Antibody substitutions against the fucose operon protein FucU

A lysine, with its long hydrocarbon stem and charged tip, projects from a helix of our target, the fucose operon protein FucU from Pseudomonadota. That helix and the neighbouring loops and strands form the site for an antibody Fv.

Target sequence: MLRNIDPLLGPELLSVLRAMGHGEDIAIVDRNYPAMSAGPQLIRQDAADGPRVLDAILSVLPLDKGAQTVTRMEVRDKPAEILPVMSDFISVAKAHAPHLEVDSLPPTEFKERASKAVAIVVTGETRVYGNMLIRKGTLPV

Starting design: VH: QVQLVQSGAEVKKPGASVKVSCKAFGYTFTDSLIHWVRQAPGQGLEWVGWIVPKSGDTNYAQKFQGRVTMTRDTSISTAYMELSRLRSDDTAVYYCARQGVNDVYFDIWGQGTMVTVSS VL: DIQMTQSPSSVSASVGDRVTIACRASESITYSLNWYQQRPGKAPQLLIYAARALESGVPSRFSGSGSGTDFTLTINSLQPEDFATYYCQQHYTSRSTFGGGTKLEIK

Folding the sequences together gives this model.
């Protein structure tokens, strides 16, 4: 355990978050997401839901500015539909970045972009479409 | 000027139905959700349900299952809430409210529609 | 369903005072907590979303804090126009719920 570090941030996840460069992505996905075949490093957080893992990550990871900084997976063929899991992710993200504009991608495009992420964090989230992409920004010096 | 404009006050007898309308102005109606919230005289806010104007999908509070129907007409940017088998404790102001697609709050509210149920 | 409990149910205060209103969720809702102001005879208006973010046009004397189950709304330097009823709302589940409200009366 470390002072001022969320207990969910284990050594593997902390290593990735610290190593990420400006503009690189990390994916946070539900427990049914096809993460094993996606390509990026797999990090498991099976005991926590998606919004809780997002909160932990954003406690240390600065967000990028502009479009595609926080991106949800759309419901297939229903891009305007907001499910409760999406509302929870959005609330967590906006608590850390109040003026953030959340974006969305159709499932195919989301998975394509997630396949280029530095890591995919698989959570214990049971709700469908519980998937989010996060783009790292910079800290002021 | 973004706004939601609701239909006028209604007086109904027990057992009847009421249909309240909510017309959207100043934004693309299908890019949001519409929620319905009621407030009995002197009481707090009570969530009734939501509709997705683009798809027509709905979700109702358990208390209202079987008595409420939410619909919309996208050609006139209007949402509807119909409540059937009215009883005196359905007397309330009924509000419609907008939630943006990527938002988690109600940013624009209609002016409210008073529905009075009395014998 | 997630129950939202507000306290106090009413409060009297003077112009210039600091007022704090509490809201407790029956289970963790992370930051999925909004605050609304309702002036007499008017529709509610959004003040704060995501526990602590101010809506555009809301005076800086309003602030929100908390996460998980315990949340507060603080009004610094109370003004006459702040006479209203305040509601918290959770939007953590598809069945959104409101607190019972807190009526703020200005002496």

Every structure and binding change here is computed, and none is measured in the lab. Antibody residues carry H: or L: for the heavy or light chain, target residues have no prefix, and numbering is sequential along each chain. Each variant is compared with the working design, the best so far.

H:Gln99, in CDR-H3, only grazes Ile82. True or false: the H:Q99R variant is predicted to outperform the starting design?

Result: True, and it becomes the working design. The arginine merely brushes Ala80 and Ile82, so the contacts do not explain the gain.

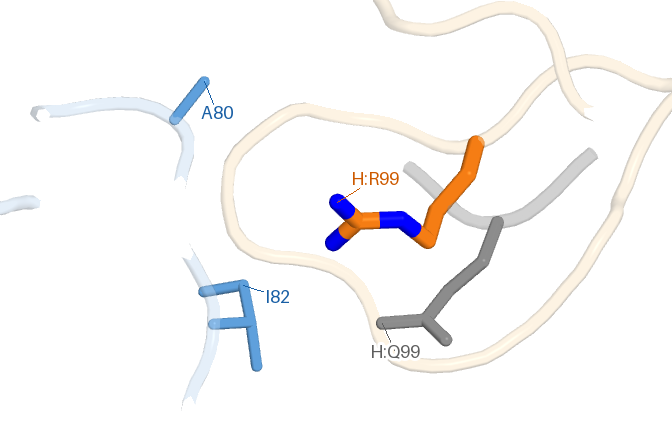
H:Q99R near Ala80 and Ile82, with the old side chain gray, the new one orange and target residues blue. These views use one predicted model apiece and draw its polar contacts as dashes; the discussion ignores those that don't recur across predictions.

H:Asn102 hydrogen-bonds to Arg72 and the backbone of Val102, and rests against that valine. Would the antibody bind better or worse after H:N102I?

Result: Far worse, by prediction. No reliable pose emerges, but isoleucine's side chain cannot form either hydrogen bond, which is the likely trouble.

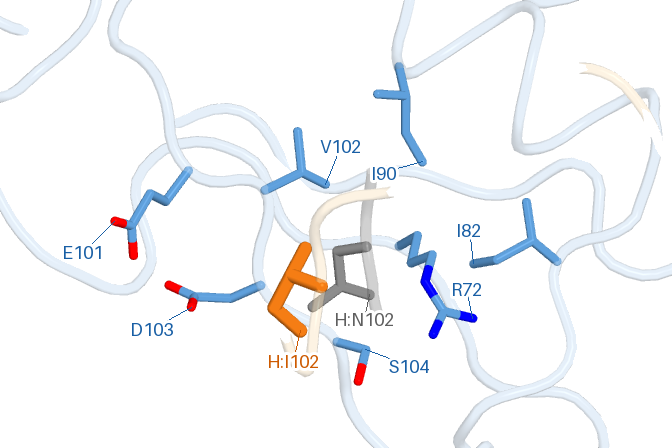
H:N102I among target residues including Arg72 and Val102.

H:Gly100 has no consistent contact with the target. Is the H:G100K variant a stronger binder?

Result: Yes, it is modelled as stronger, and we keep it. The lysine forms a salt bridge with Glu101, probably profiting from a charge that glycine leaves unused.

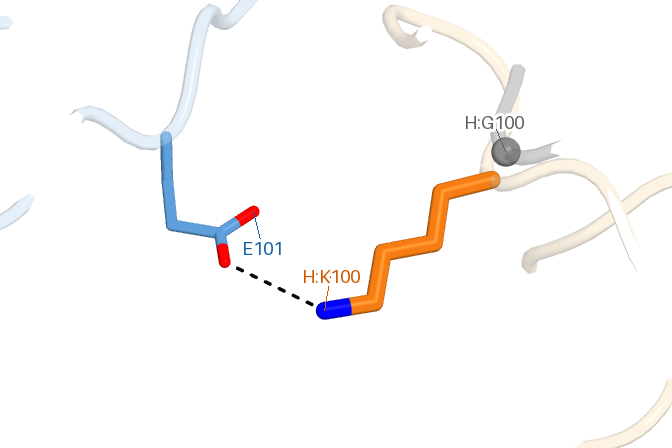
H:G100K beside Glu101.

L:Tyr92, in CDR-L3, lies against Pro84, Ser87 and Asp88, hydrogen-bonding to Arg127 and, through its own backbone, to Ser87. Is there any binding benefit from L:Y92I?

Result: None; it is a large predicted liability. Isoleucine still meets Pro84 and Asp88 but loses both hydrogen bonds, suggesting that nonpolar packing is insufficient here.

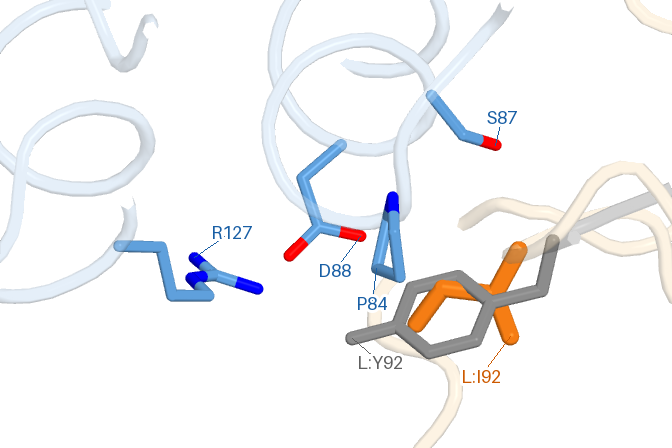
L:Y92I with Pro84, Ser87, Asp88 and Arg127.

In the working design, H:Arg99 now hydrogen-bonds to the backbone of Ala80. Which better describes the H:R99Y variant, a stronger binder or a weaker one?

Result: A weaker one, as computed. Tyrosine finds no lasting contact, and amid nearby shifts H:Asn102 loses its bond to Val102. The rigid ring may fit this loop less well than flexible arginine.

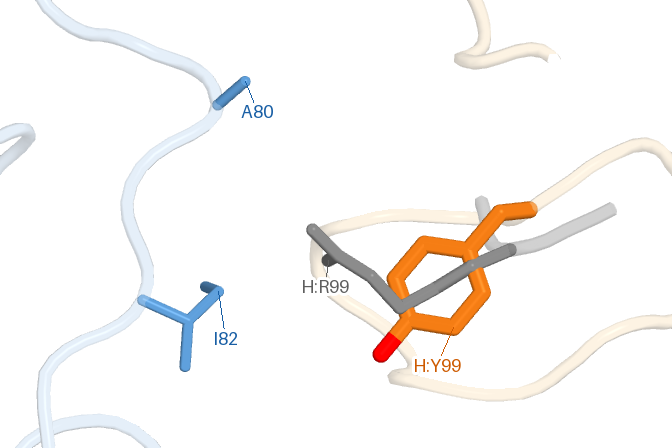
H:R99Y near Ala80 and Ile82.

L:Tyr92 still touches Pro84, Ser87, Asp88 and Arg127. True or false: the L:Y92K variant would outperform the working design?

Result: True, according to the prediction, and it is carried forward. Lysine keeps the packing on Pro84 and Asp88 and the backbone bond to Ser87, and adds a salt bridge with Asp88. That pairing presumably outweighs repulsion from nearby Arg127.

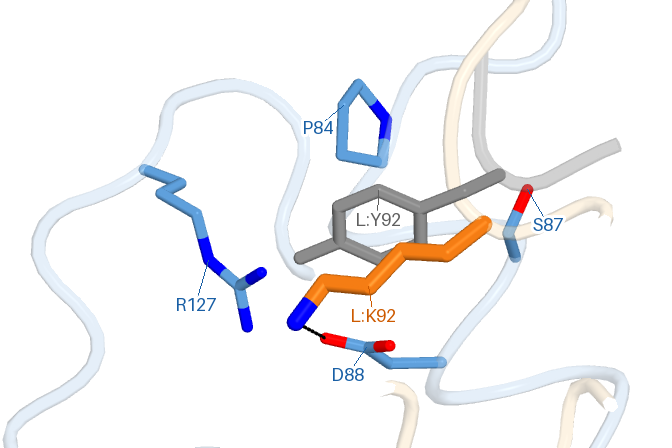
L:Y92K with Pro84, Ser87, Asp88 and Arg127.

L:Tyr31, in CDR-L1, covers Ser91, Val92 and Ala95, and its backbone hydrogen-bonds to Ser91. Would binding be better or worse after L:Y31L?

Result: Better, in the model, so leucine joins the working design. It touches only Val92, and L:Thr30 and L:Arg52 lose hydrogen bonds. Leucine may suit the nonpolar valine, though the contacts alone do not account for the improvement.

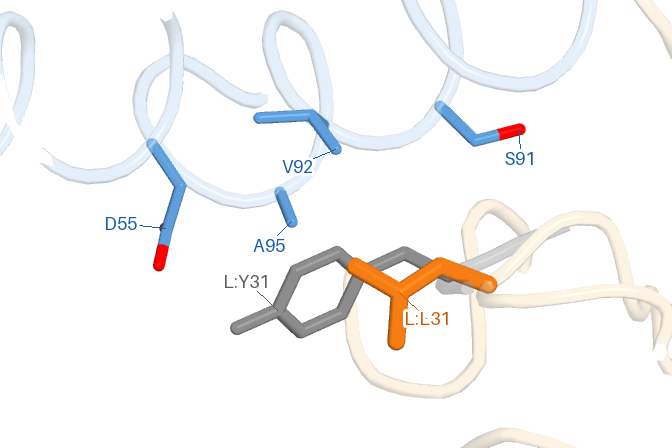
L:Y31L with Asp55, Ser91, Val92 and Ala95.

L:Ser94 just reaches Ile82. Is the L:S94R variant a stronger binder?

Result: No, it is predicted to be weaker. Arginine forms a salt bridge with Glu81, but L:Lys92 loses its backbone bond to Ser87. The new pairing may come at the cost of shifting CDR-L3.

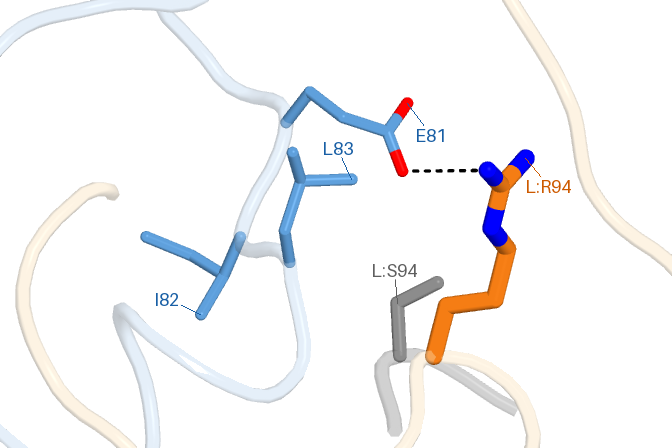
L:S94R beside Glu81, Ile82 and Leu83.

L:Arg52, in CDR-L2, now only skims Ala95. Does L:R52W bring any binding benefit?

Result: None; the computed penalty is large. Tryptophan gains no stable hold, and the bond from L:Lys92 to Ser87 disappears. Added bulk or lost charge may matter, but the contacts leave the size of the drop unexplained.

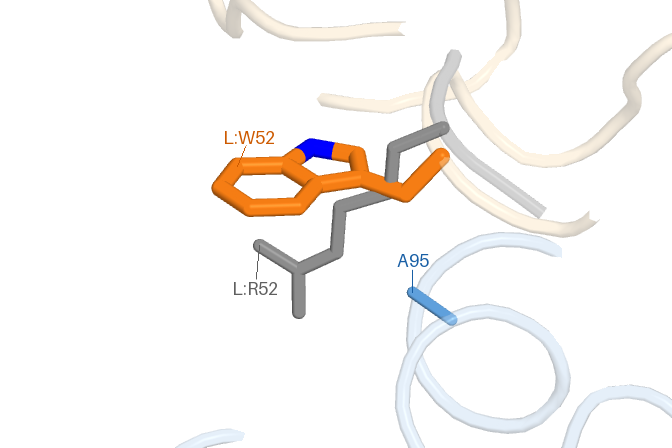
L:R52W near Ala95.

L:Ala50 sits against Ser91, Lys94 and Ala95 on the helix. Is the L:A50I variant better described as a stronger binder or a weaker one?

Result: Neither; its predicted binding is equivalent, and alanine stays. Isoleucine meets the same residues while neighbouring light-chain contacts slip, so the extra bulk seems to buy nothing.

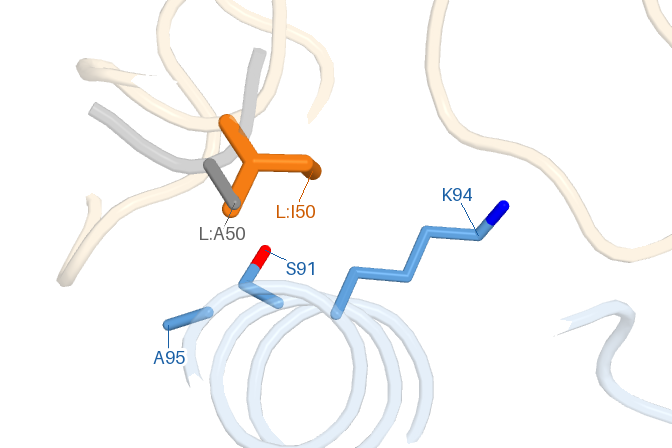
L:A50I with Ser91, Lys94 and Ala95.

L:Lys92 pairs with Asp88, leans on Pro84 and bonds through its backbone to Ser87. True or false: the L:K92T variant would outperform the working design?

Result: False, it is expected to underperform. Threonine makes only glancing contact with those residues. Like isoleucine, it is branched and uncharged, whereas this position appears to prefer a long side chain with a polar end.

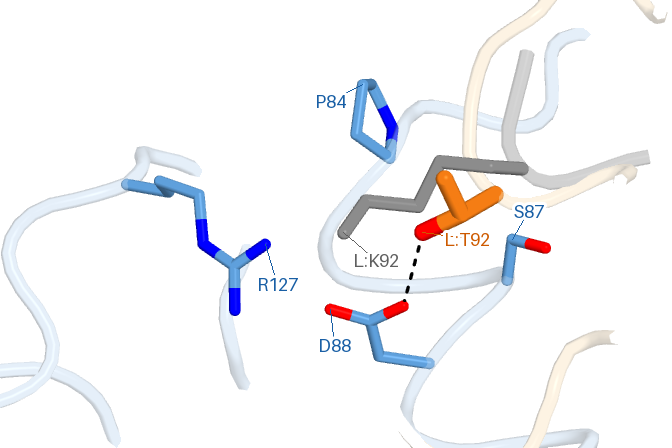
L:K92T with Pro84, Ser87, Asp88 and Arg127.

L:Ala53 rests on Pro98, in the loop after the helix. Would the antibody bind better or worse after L:A53K?

Result: Much worse, the model suggests. Lysine contacts Ala95 and bonds to its backbone, but leaves Pro98, while H:Tyr105 loses its hydrogen bond to Lys94. The long side chain probably disturbs a close fit.

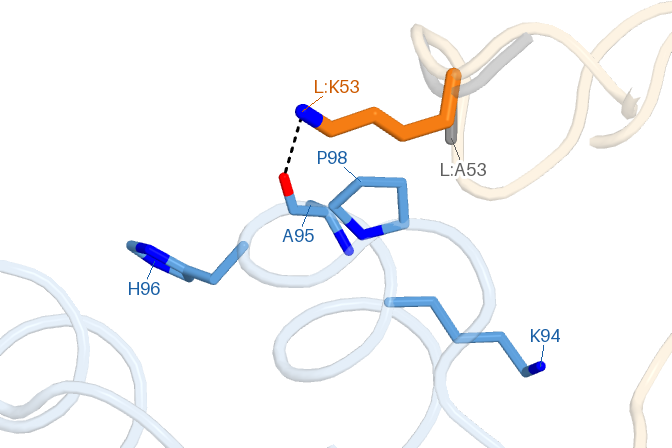
L:A53K with Lys94, Ala95, His96 and Pro98.

L:Ile29 lightly brushes Asp88. Is the L:I29Y variant a stronger binder?

Result: No, it is modelled as far weaker. Tyrosine reaches Val92, but L:Thr30 lets go of Asp88 and L:Ser32 loses its bond to the Ser87 backbone. The ring likely unseats CDR-L1 from its place along the helix.

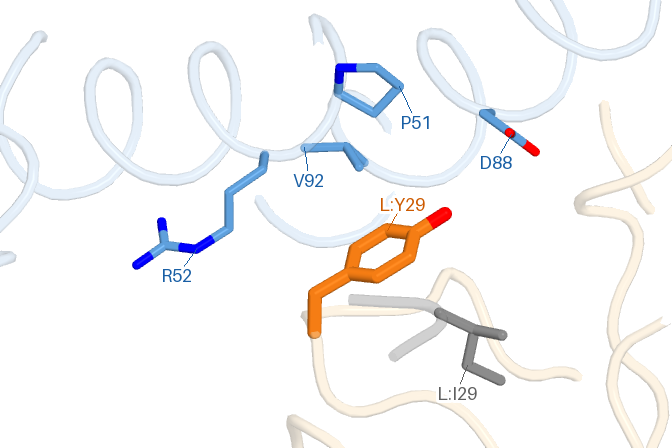
L:I29Y with target residues including Asp88 and Val92, the old binder laid onto the new pose.

H:Asn102 still bonds to Arg72 and the Val102 backbone, and also lies against the target's Asp103. Any binding benefit from H:N102E?

Result: None; it is a severe predicted liability. Glutamate forms a salt bridge with Arg72, yet the Val102 bond goes, as do the links from H:Lys100 to Glu101 and H:Tyr105 to Lys94. Asparagine's amide can both donate and accept hydrogen bonds, which may be why neither glutamate nor isoleucine replaces it.

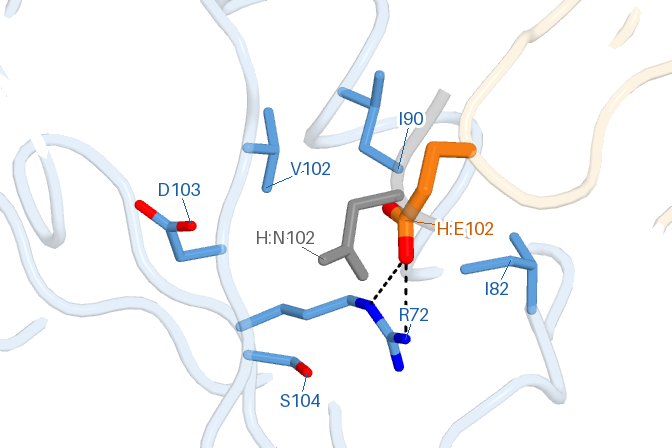
H:N102E with the target's Arg72, Val102, Asp103 and their neighbours.

We return to L:Ala53 and its contact with Pro98. Which better describes the L:A53S variant, stronger or weaker than the working design?

Result: Weaker, by prediction. Serine keeps Pro98 and bonds to the Lys94 backbone, but L:Ser32 loses its bond to Ser87. Taken with the lysine variant, this suggests a preference for something small and nonpolar.

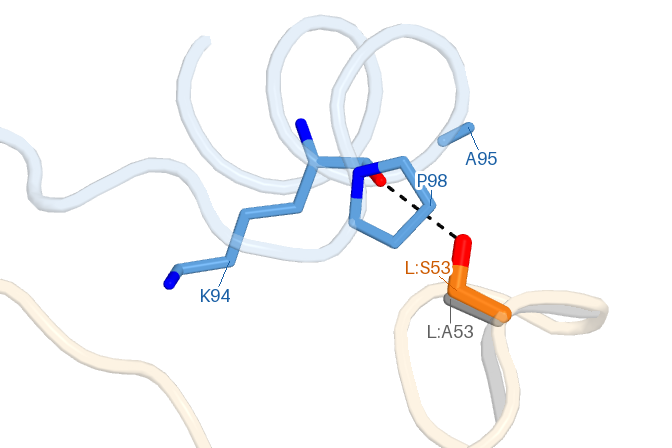
L:A53S with Lys94, Ala95 and Pro98.

H:Asp103 forms a salt bridge with Lys94 while sitting near the like-charged Glu101. True or false: the H:D103I variant would outperform the working design?

Result: False, it is computed to fall far short. Isoleucine has no settled contact, and H:Tyr105 also loses Lys94. Holding that lysine seems to matter much more than relieving repulsion from Glu101.

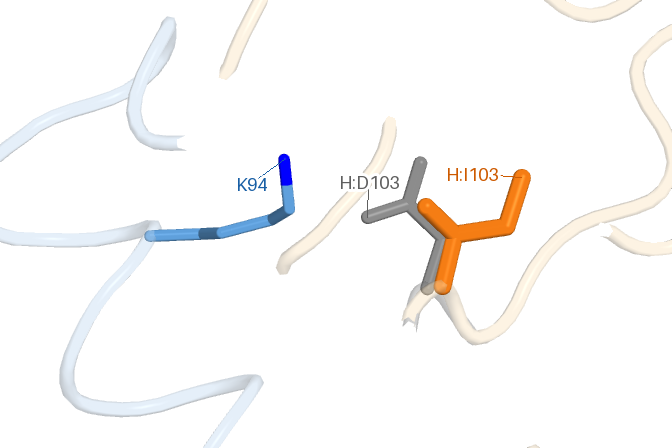
H:D103I beside Lys94.

The framework residue L:Tyr49 presses on Lys94 and Pro98 and hydrogen-bonds to the proline's backbone. Would binding be better or worse after L:Y49I?

Result: Neither; it is predicted to be similar, and tyrosine stays. Isoleucine keeps Lys94 but gives up Pro98, so the tyrosine's hydrogen bond appears dispensable.

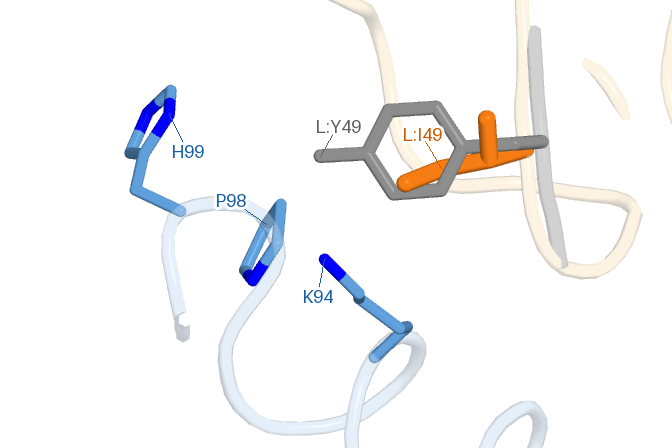
L:Y49I with Lys94, Pro98 and His99.

The best design overall carries H:Q99R, H:G100K, L:Y92K and L:Y31L. It is predicted to bind far better than the start, with a confidently modelled interface.

Final design: VH: QVQLVQSGAEVKKPGASVKVSCKAFGYTFTDSLIHWVRQAPGQGLEWVGWIVPKSGDTNYAQKFQGRVTMTRDTSISTAYMELSRLRSDDTAVYYCARRKVNDVYFDIWGQGTMVTVSS VL: DIQMTQSPSSVSASVGDRVTIACRASESITLSLNWYQQRPGKAPQLLIYAARALESGVPSRFSGSGSGTDFTLTINSLQPEDFATYYCQQHKTSRSTFGGGTKLEIK

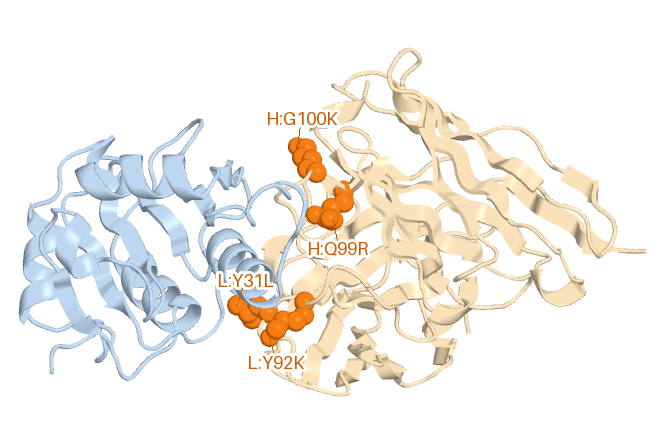
The whole final complex, with the target pale blue, the binder pale orange and side chains that differ from the start as orange spheres.

What, then, does this target want? The predictions favor complementary charges: aspartate at H:103 for Lys94, supported by H:Tyr105, and lysines at H:100 and L:92 for Glu101 and Asp88. They also favor asparagine at H:102, linking Arg72 and the Val102 backbone, and a small nonpolar residue at L:53 against Pro98. Leucine at L:31 and arginine at H:99 are preferred for less evident reasons, while L:49 and L:50 tolerate isoleucine without gain.

The predictions argue against replacing the polar side chains at H:102, H:103 or L:92 with nonpolar ones, and against aromatic bulk at H:99, L:29 or L:52. Even a new salt bridge, as from arginine at L:94 or glutamate at H:102, can be a poor trade when existing hydrogen bonds are lost.